Biochemist: The target is a TetR family transcriptional regulator, with this sequence: MSNAHTRKKQPELVRRALLDCAARLALDEGLTGLSLQAVAKAAGVTKGGLFHHFPSKEALVEGVFADLLGQFDAQIDALMAKDPEPRGSFTRAYVASGLGPGVLGIDGRWAALSISMVADPGLRRVWTDWLSARLQRHNATDSDPALELARLAADGAWLSQEFSTPGKISDLRDRLLALCR

The starting minibinder is: MSSLEERLKRVINIVLEEGLDIEILEYVALGVVLQVILDDDDDDDDDNNEKIRKMKKDAKKLVREFAKFYRRRR

The predicted pose of the binder on its target:
């Protein structure tokens, strides 16, 4: 029984492969340098096959970012599920994920793409919609000024990656988590 | 009207009330810069990188001025 024929008829696997290949290539060449032809070649599909899943470069770039954000979102949910204190639990998870080794964390693989997200209006909207929805959901537990400060400081550290050292970021993370108790 | 300066002044006051040091203030200020960038609806400007650099420069300058007053006050 040939797995190649089964993979060809499972669009979910093709889409997954396209996203994975696009993310890898984006790390090497940046989101603006991403080539649909290179992604299709890396994933072993035709340009028509890629176009079926992502009808434009913008759609592919947004798909890649949304996938990474979905992983970040799941990481936050996992941390919150283990946290016995509901007050500030989203903020603690946000700080820990953003200033740690996770996918979108400062030590993570995606950290180097931060300027691409900031410069791309479509990616900014994906991020702001996600964050706004989370903050609305957690308004009763996470709206205090100290918690807002902690999230802002984590964002600032993320934005300033070229000015940061690992020891300095670890110290900041610990201090922000203490602020969120 | 939301401005970078007004947002920065608000967060600086909260930082002082919480007794946090200047290193935290610098990161908070950069977080405010990101917030302003993300809220900006102007998508067609090819000068986006220059605008970001100017905002970062203005934020650093304001933080330095408040740091001077903070040290004198102490």
């Amino acid at each position: 029984m040939s797995n190649a024929h089964t993979r060809k008829k499972q669009p979910e696997l093709v889409r997954r492969a396209l996203l994975d290949c696009a993310a890898r290539l984006a790390l090497d060449e940046g989101l603006t340098g991403l080539s649909l032809q290179a992604v299709a070649k890396a994933a072993g599909v035709t340009k028509g096959g890629l176009f079926h899943h992502f009808p434009s470069k913008e759609a592919l770039v947004e798909g890649v970012f949304a996938d990474l954000l979905g992983q970040f979102d799941a990481q936050i949910d996992a941390l919150m599920a283990k946290d016995p204190e509901p007050r500030g639990s989203f903020t603690r998870a946000y700080v820990a994920s953003g200033l740690g080794p996770g996918v979108l964390g400062i030590d993570g693989r995606w950290a180097a793409l931060s300027i691409s997200m900031v410069a791309d209006p479509g990616l900014r909207r994906v991020w702001t919609d996600w964050l706004s929805a989370r903050l609305q959901r957690h308004n009763a537990t996470d709206s205090d000024p100290a918690l807002e400060l902690a999230r802002l400081a984590a964002d600032g550290a993320w934005l300033s990656q070229e000015f940061s050292t690992p020891g300095k970021i670890s110290d900041l993370r610990d201090r922000l988590l203490a602020l969120c108790r | 009207m939301s401005s970078l300066e007004e947002r920065l002044k608000r967060v600086i006051n909260i930082v002082l009330e919480e007794g946090l040091d200047i290193e935290i203030l610098e990161y908070v200020a950069l977080g405010v810069v990101l917030q302003v960038i993300l809220d900006d609806d102007d998508d067609d400007d090819d000068d986006n990188n220059e605008k970001i650099r100017k905002m970062k420069k203005d934020a650093k300058k304001l933080v330095r001025e408040f740091a001077k007053f903070y040290r004198r006050r102490r």

Structural biologist: Every structure and every change in binding we discuss is predicted, and none is measured.

Biochemist: What does the first trial, Val11Ile/Asp21Trp, do?

Structural biologist: Computed binding goes down, so we keep the starting design. Binder Ile11 sits closer to target Leu149 than valine does, and Trp21 lies against target Arg175 and Leu176. But the loop's Asp21 salt bridge to Arg175 disappears, as does the one from binder Arg10 to target Glu148. The added hydrophobic contact probably cannot repay those lost charge pairs.

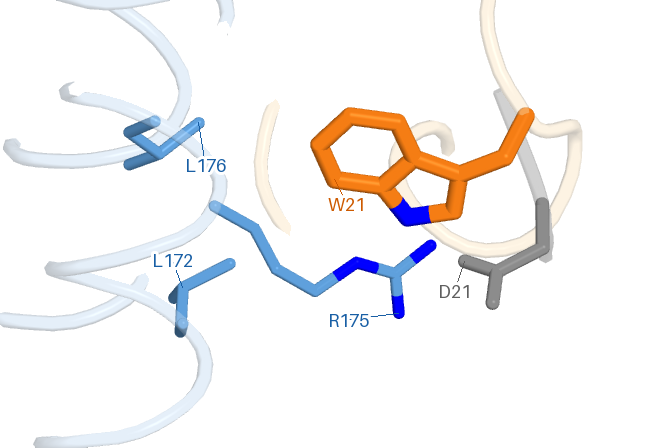
Asp21Trp beside target Leu172, Arg175 and Leu176, with the old side chain gray, the new one orange and the target's residues blue. In every panel, a dashed line is a polar contact in that particular model; some don't hold up in repeat predictions, and the text doesn't count them.

Biochemist: And Val28Ile/Asp43Tyr?

Structural biologist: Computed binding holds steady, and neither is kept. In the binder's second helix, Ile28 meets the same target residues as valine: Leu149, Leu152 and Ala153. In the loop, Asp43 rests against target Pro121, whereas tyrosine only grazes Pro121 and Arg124.

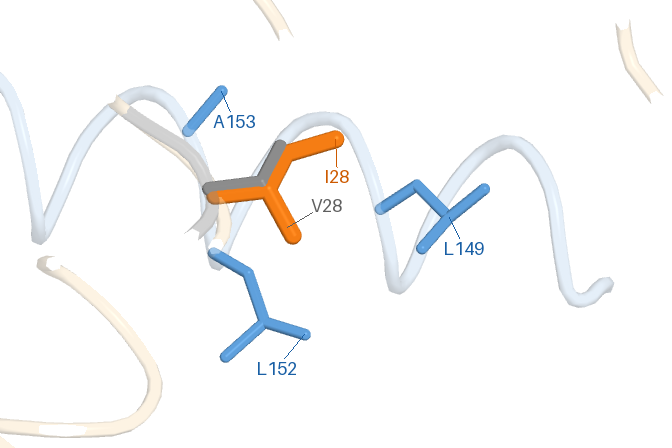
Val28Ile with target Leu149, Leu152 and Ala153.

Biochemist: What comes of Arg10Lys/Gly31Ala?

Structural biologist: Computed binding goes down sharply, and both are rejected. The complex cannot be modelled reliably, so there are no new contacts to read. In the working design, binder Arg10 pairs with target Glu148, and Gly31 lies close to target Leu152, Asp155 and Gly156. A methyl group might crowd those helices apart, or lysine might make a poorer salt bridge; this trial cannot say which.

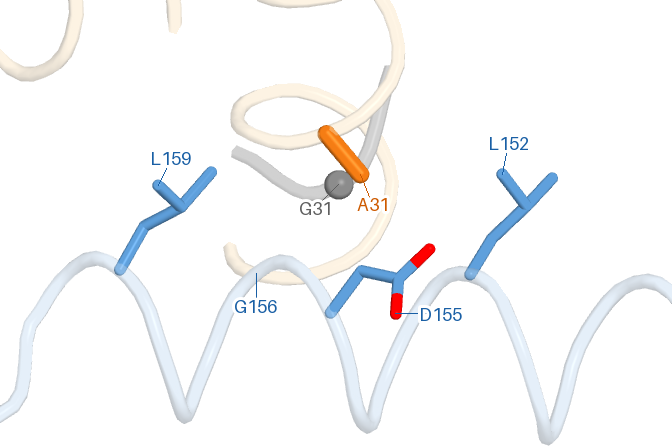
Gly31Ala near target Leu152, Asp155, Gly156 and Leu159.

Biochemist: How about Leu20His/Ile24Val?

Structural biologist: That pair takes computed binding down and is dropped. His20, in the binder's first loop, gains contact with target Leu179, but shortening Ile24 nearly removes its contact with target Arg175. Binder Ile14 and Asp43 also leave target Pro145 and Pro121, respectively, suggesting a looser fit overall.

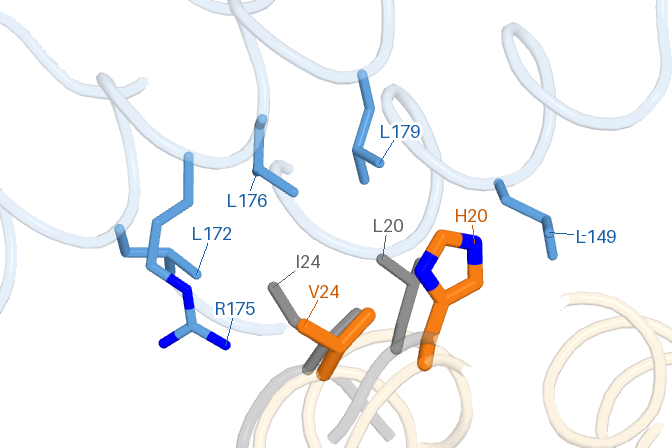
Leu20His/Ile24Val with target Leu149, Arg175, Leu176 and Leu179.

Biochemist: What happens with Ile24Glu/Tyr27Gln, both in the second helix?

Structural biologist: Computed binding goes a long way down, with no trustworthy placement of the binder, so the working design stands. Its Ile24 leans on target Arg175, and its Tyr27 covers target Ala153, Ala157 and Leu172. Polar replacements would probably be costly to bury against that largely hydrophobic surface, even with an arginine nearby.

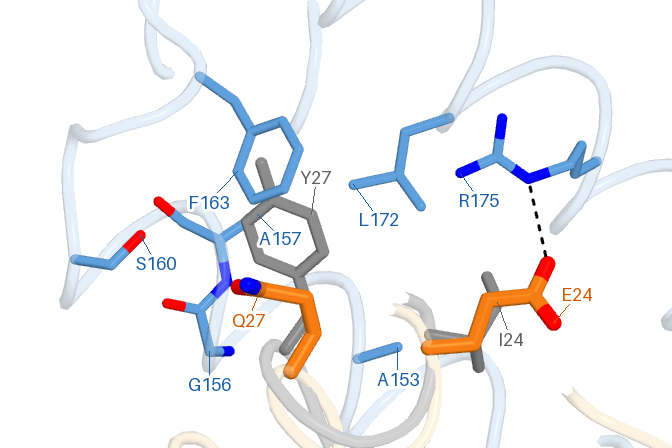
Ile24Glu/Tyr27Gln near target Ala153, Ala157, Leu172 and Arg175.

Biochemist: And Leu38Val/Asp40Glu?

Structural biologist: There is no real change in computed binding, and we keep neither. At the end of the binder's second helix, Leu38 reaches target Arg124 and Thr128, while valine reaches only Arg124. Either acid at position 40 just brushes Arg124. Binder Ile37 gains a backbone hydrogen bond to that arginine, perhaps offsetting the loss.

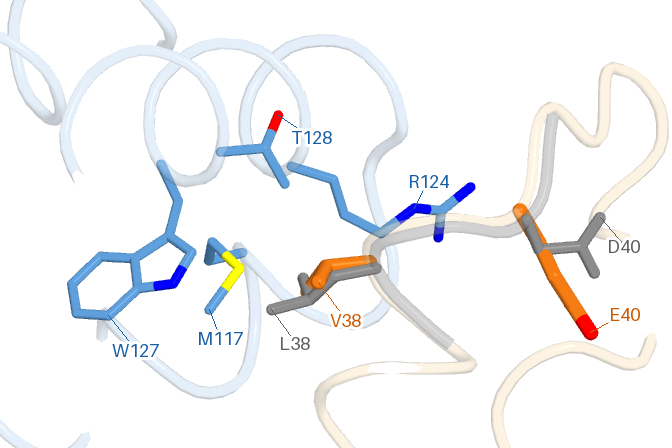
Leu38Val/Asp40Glu beside target Arg124, Trp127 and Thr128.

Biochemist: What about Asn49Arg/Lys56Ile, in the third helix?

Structural biologist: Computed binding goes up, and this becomes the working design. Binder Asn49 and Lys56 only skim target Ala119 and Leu159, respectively. Now Arg49 lies against target Phe163, and Ile56 against Leu159 and Phe163. Binder Ile52 joins them at Phe163, and Lys60 hydrogen-bonds to target Ser164. Although two hydrophobic contacts fade elsewhere, covering this aromatic patch with isoleucine and arginine's long stem plausibly explains the gain.

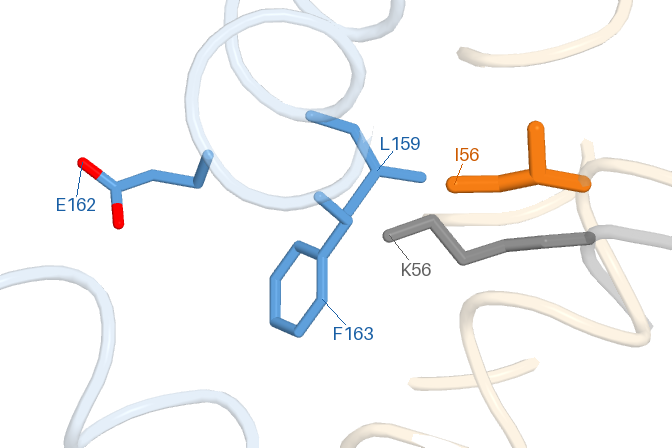
Lys56Ile with target Leu159, Glu162 and Phe163.

Biochemist: How does Asp40Gly/Asp42Glu compare with that?

Structural biologist: Computed binding is much the same, so neither is adopted. In the working design both loop aspartates make backbone hydrogen bonds to target Arg124. Gly40 keeps only a glancing contact and Glu42 nothing persistent, so those bonds seem to contribute little.

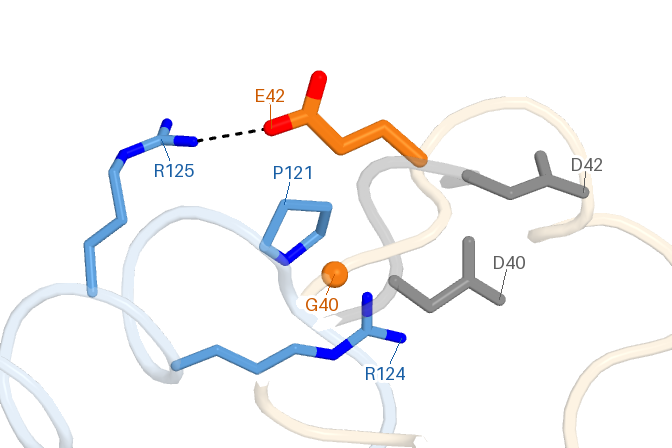
Asp40Gly/Asp42Glu near target Pro121, Arg124 and Arg125.

Biochemist: And Leu30Lys/Asp41Ala?

Structural biologist: Computed binding stays level, and the working design is unchanged. Binder Leu30 touches target Gly156 and Ser160. Lysine keeps the first contact with its hydrocarbon stem and hydrogen-bonds to the serine. Ala41 loses aspartate's faint contacts with target Pro121 and Arg124. Elsewhere, gains along the binder's first helix may balance losses in its third helix and loop.

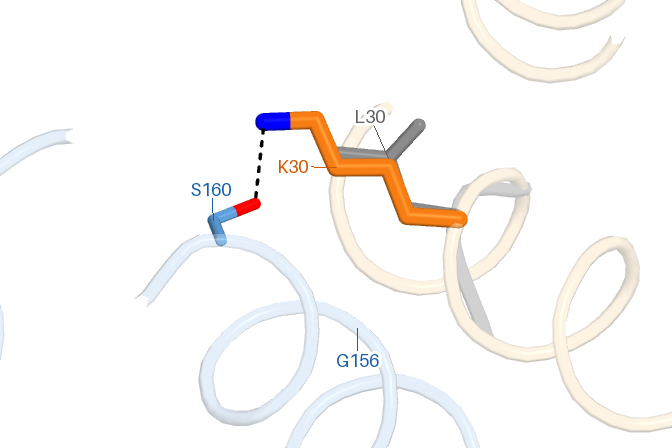
Leu30Lys beside target Gly156 and Ser160.

Biochemist: What does Glu18Leu/Asp47Tyr give?

Structural biologist: Up goes computed binding, and both mutations are carried forward. In the binder's first helix, Glu18 hovers by target Pro145, Ala146 and Leu149, a nonpolar patch ill suited to a charge; leucine settles against Ala146. Tyr47 lightly touches target Val118, Ala119 and Arg124, where aspartate has no lasting contact. Binder Arg49 and Arg53 also gain hydrogen bonds to the backbone of target Glu162 and Phe163, though Lys60 loses its own bond. Either mutation could be responsible.

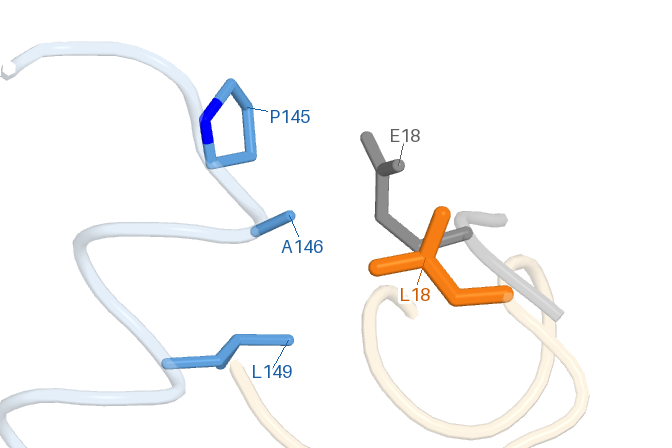
Glu18Leu with target Pro145, Ala146 and Leu149.

Biochemist: What is the result of Arg49His/Ile52Leu?

Structural biologist: Computed binding goes down, and both are discarded. Binder His49 gives up arginine's hydrogen bond to target Glu162 and its contact with Phe163. Leu52 meets target Leu159 instead of Val118 and Phe163. Both positions thus let go of the aromatic ring, a likely reason for the decline.

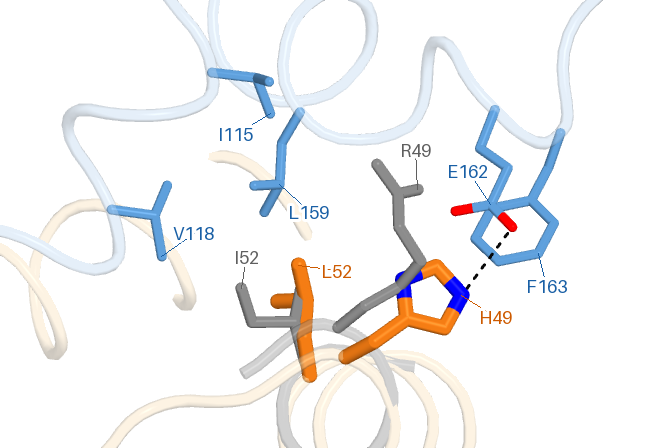
Arg49His/Ile52Leu near target Val118, Leu159, Glu162 and Phe163.

Biochemist: And Tyr27Gly/Val28Ile?

Structural biologist: With these, computed binding goes down, so we leave them behind. Glycine cannot replace the binder's ring over target Ala153, Ala157 and Leu172, and it tends to destabilize helices. Ile28 keeps target Leu149 and Ala153 but loses Leu152. Since Val28Ile appears earlier in a neutral pair, I suspect the missing tyrosine.

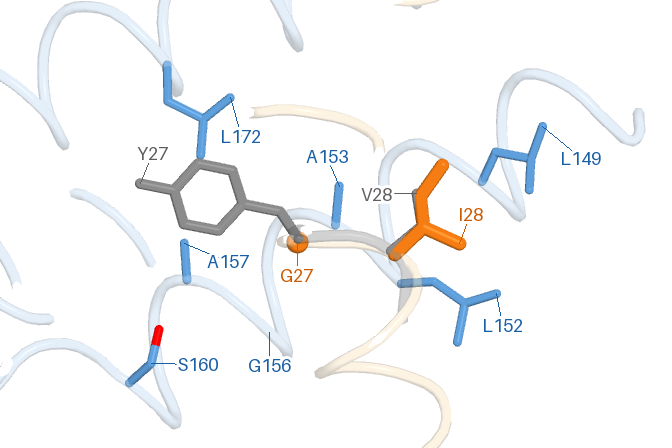
Tyr27Gly/Val28Ile with target Leu149, Leu152, Ala153, Ala157 and Leu172.

Biochemist: Where does Asp40Ser/Ile52Val leave us?

Structural biologist: With computed binding essentially unchanged, and the same working design. Binder Ser40 loses the backbone hydrogen bond to target Arg124. Val52 gives up target Val118 but holds Phe163, and binder Lys60 regains its bond to target Ser164. Valine shares isoleucine's branching near the backbone, which may preserve enough of the fit.

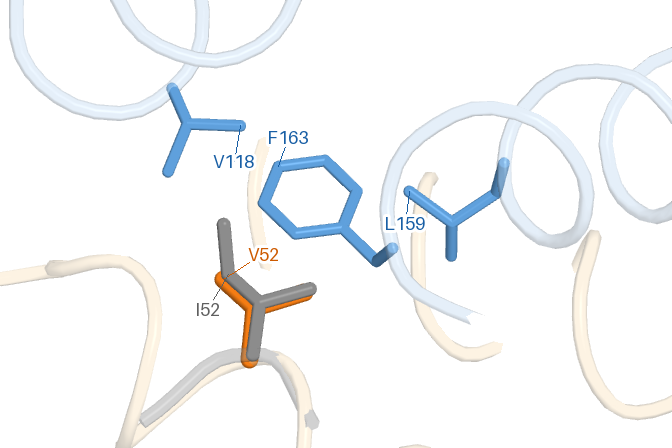
Ile52Val beside target Val118, Leu159 and Phe163.

Biochemist: How does Val15Ala/Leu30Ile fare?

Structural biologist: Computed binding goes up, making this the working design. Binder Ala15 still reaches target Leu149, while Ile30 adds target Leu159 to leucine's contacts with Gly156 and Ser160. Binder Ile24 and Val32 gain contacts with target Leu176 and Leu152, respectively, and Arg49 forms a salt bridge with target Glu162. Several backbone hydrogen bonds vanish, so the benefit probably comes from snugger side-chain packing and that charge pair. The two mutations' shares are unknown.

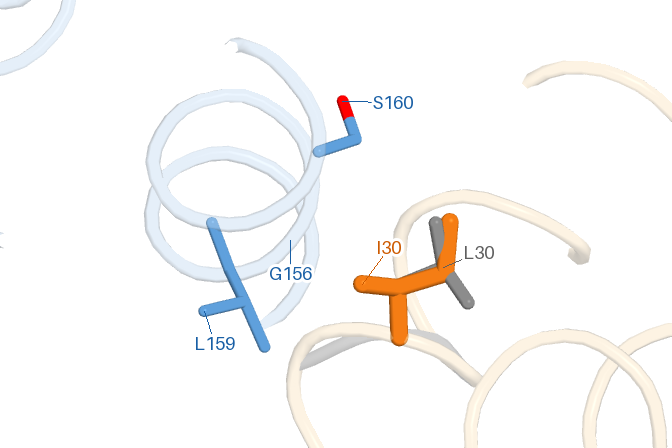
Leu30Ile with target Gly156, Leu159 and Ser160.

Biochemist: What about Lys51Leu/Ile52Ala?

Structural biologist: Computed binding goes down steeply, and the pair is rejected. Binder position 51 has no lasting contact with the target as either residue. Ile52 now spans target Val118, Leu159 and Phe163, whereas alanine only grazes Val118 and Phe163. That probably leaves a gap in the hydrophobic cluster, which new contacts elsewhere do not make up for.

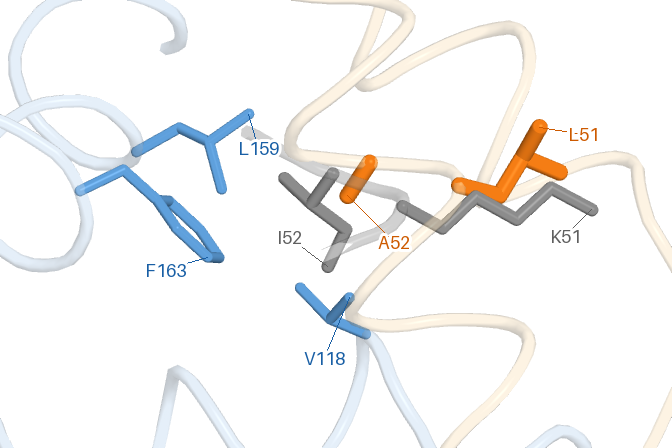
Lys51Leu/Ile52Ala near target Val118, Leu159 and Phe163.

Biochemist: And Asp43Val/Ile52Ala?

Structural biologist: Computed binding goes down, though less steeply, and neither is kept. Binder Val43 leaves target Pro121 and just skims Arg124. Ala52 retains target Phe163 but loses Val118 and Leu159. Two declines sharing Ile52Ala suggest that alanine is too small here, although it is never tested alone.

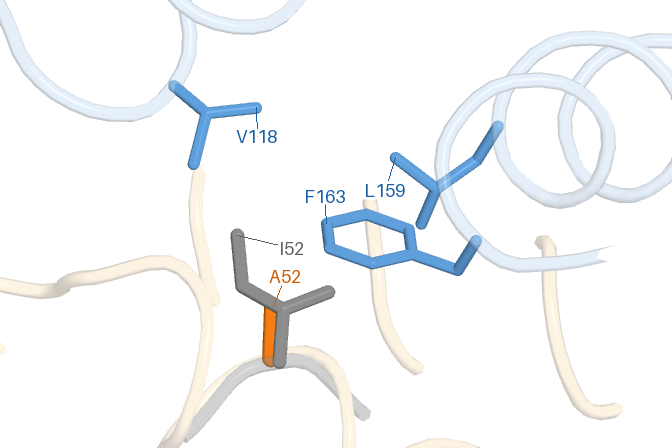
Ile52Ala with target Val118, Leu159 and Phe163.

Biochemist: Which design is best overall?

Structural biologist: The one carrying Val15Ala/Glu18Leu/Leu30Ile/Asp47Tyr/Asn49Arg/Lys56Ile. Its computed binding is far above the starting design's, and its interface is modelled with confidence. Its sequence is: MSSLEERLKRVINIALELGLDIEILEYVAIGVVLQVILDDDDDDDDYNREKIRKMIKDAKKLVREFAKFYRRRR

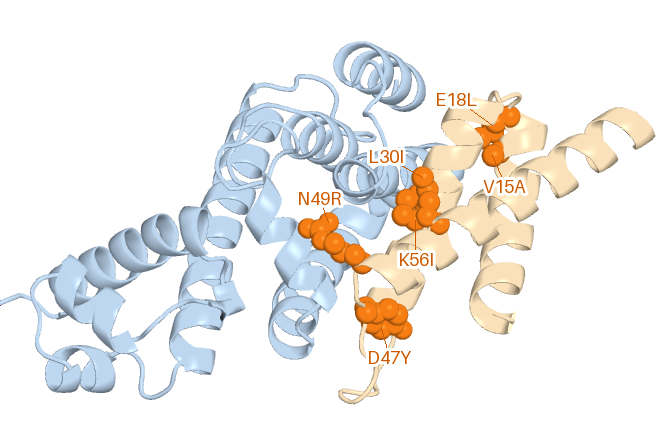
The whole final complex, with the target pale blue, the binder pale orange and the side chains that differ from the start as orange spheres.

Biochemist: So what does this target want from a binder?

Structural biologist: The predictions favor a broad hydrophobic face against its helices. The binder's second helix supplies the center: Ile24 by target Arg175 and Leu176, aromatic Tyr27 over Ala153, Ala157 and Leu172, and Val28 against Leu149, Leu152 and Ala153. Binder Ile30, Val32, Leu34, Ile37 and Leu38 extend that surface. On one flank, nonpolar binder residues 14, 15 and 18 cover target Pro145, Ala146 and Leu149. On the other, binder Ile52 and Ile56 enclose target Leu159 and Phe163, with valine apparently tolerated at 52.

Around the edge, the predictions favor complementary charges: binder Arg10 for target Glu148, Asp21 and Glu23 for Arg175, and Arg49 for Glu162. Binder loop positions 40 to 42 seem forgiving.

They argue against polar replacements at binder positions 24 and 27 together, glycine at 27, alanine at 52, and giving up Asp21 or Arg49. Arg10 and Gly31 are safest left alone. All the mutations come in pairs, so each preference for a single position remains an inference.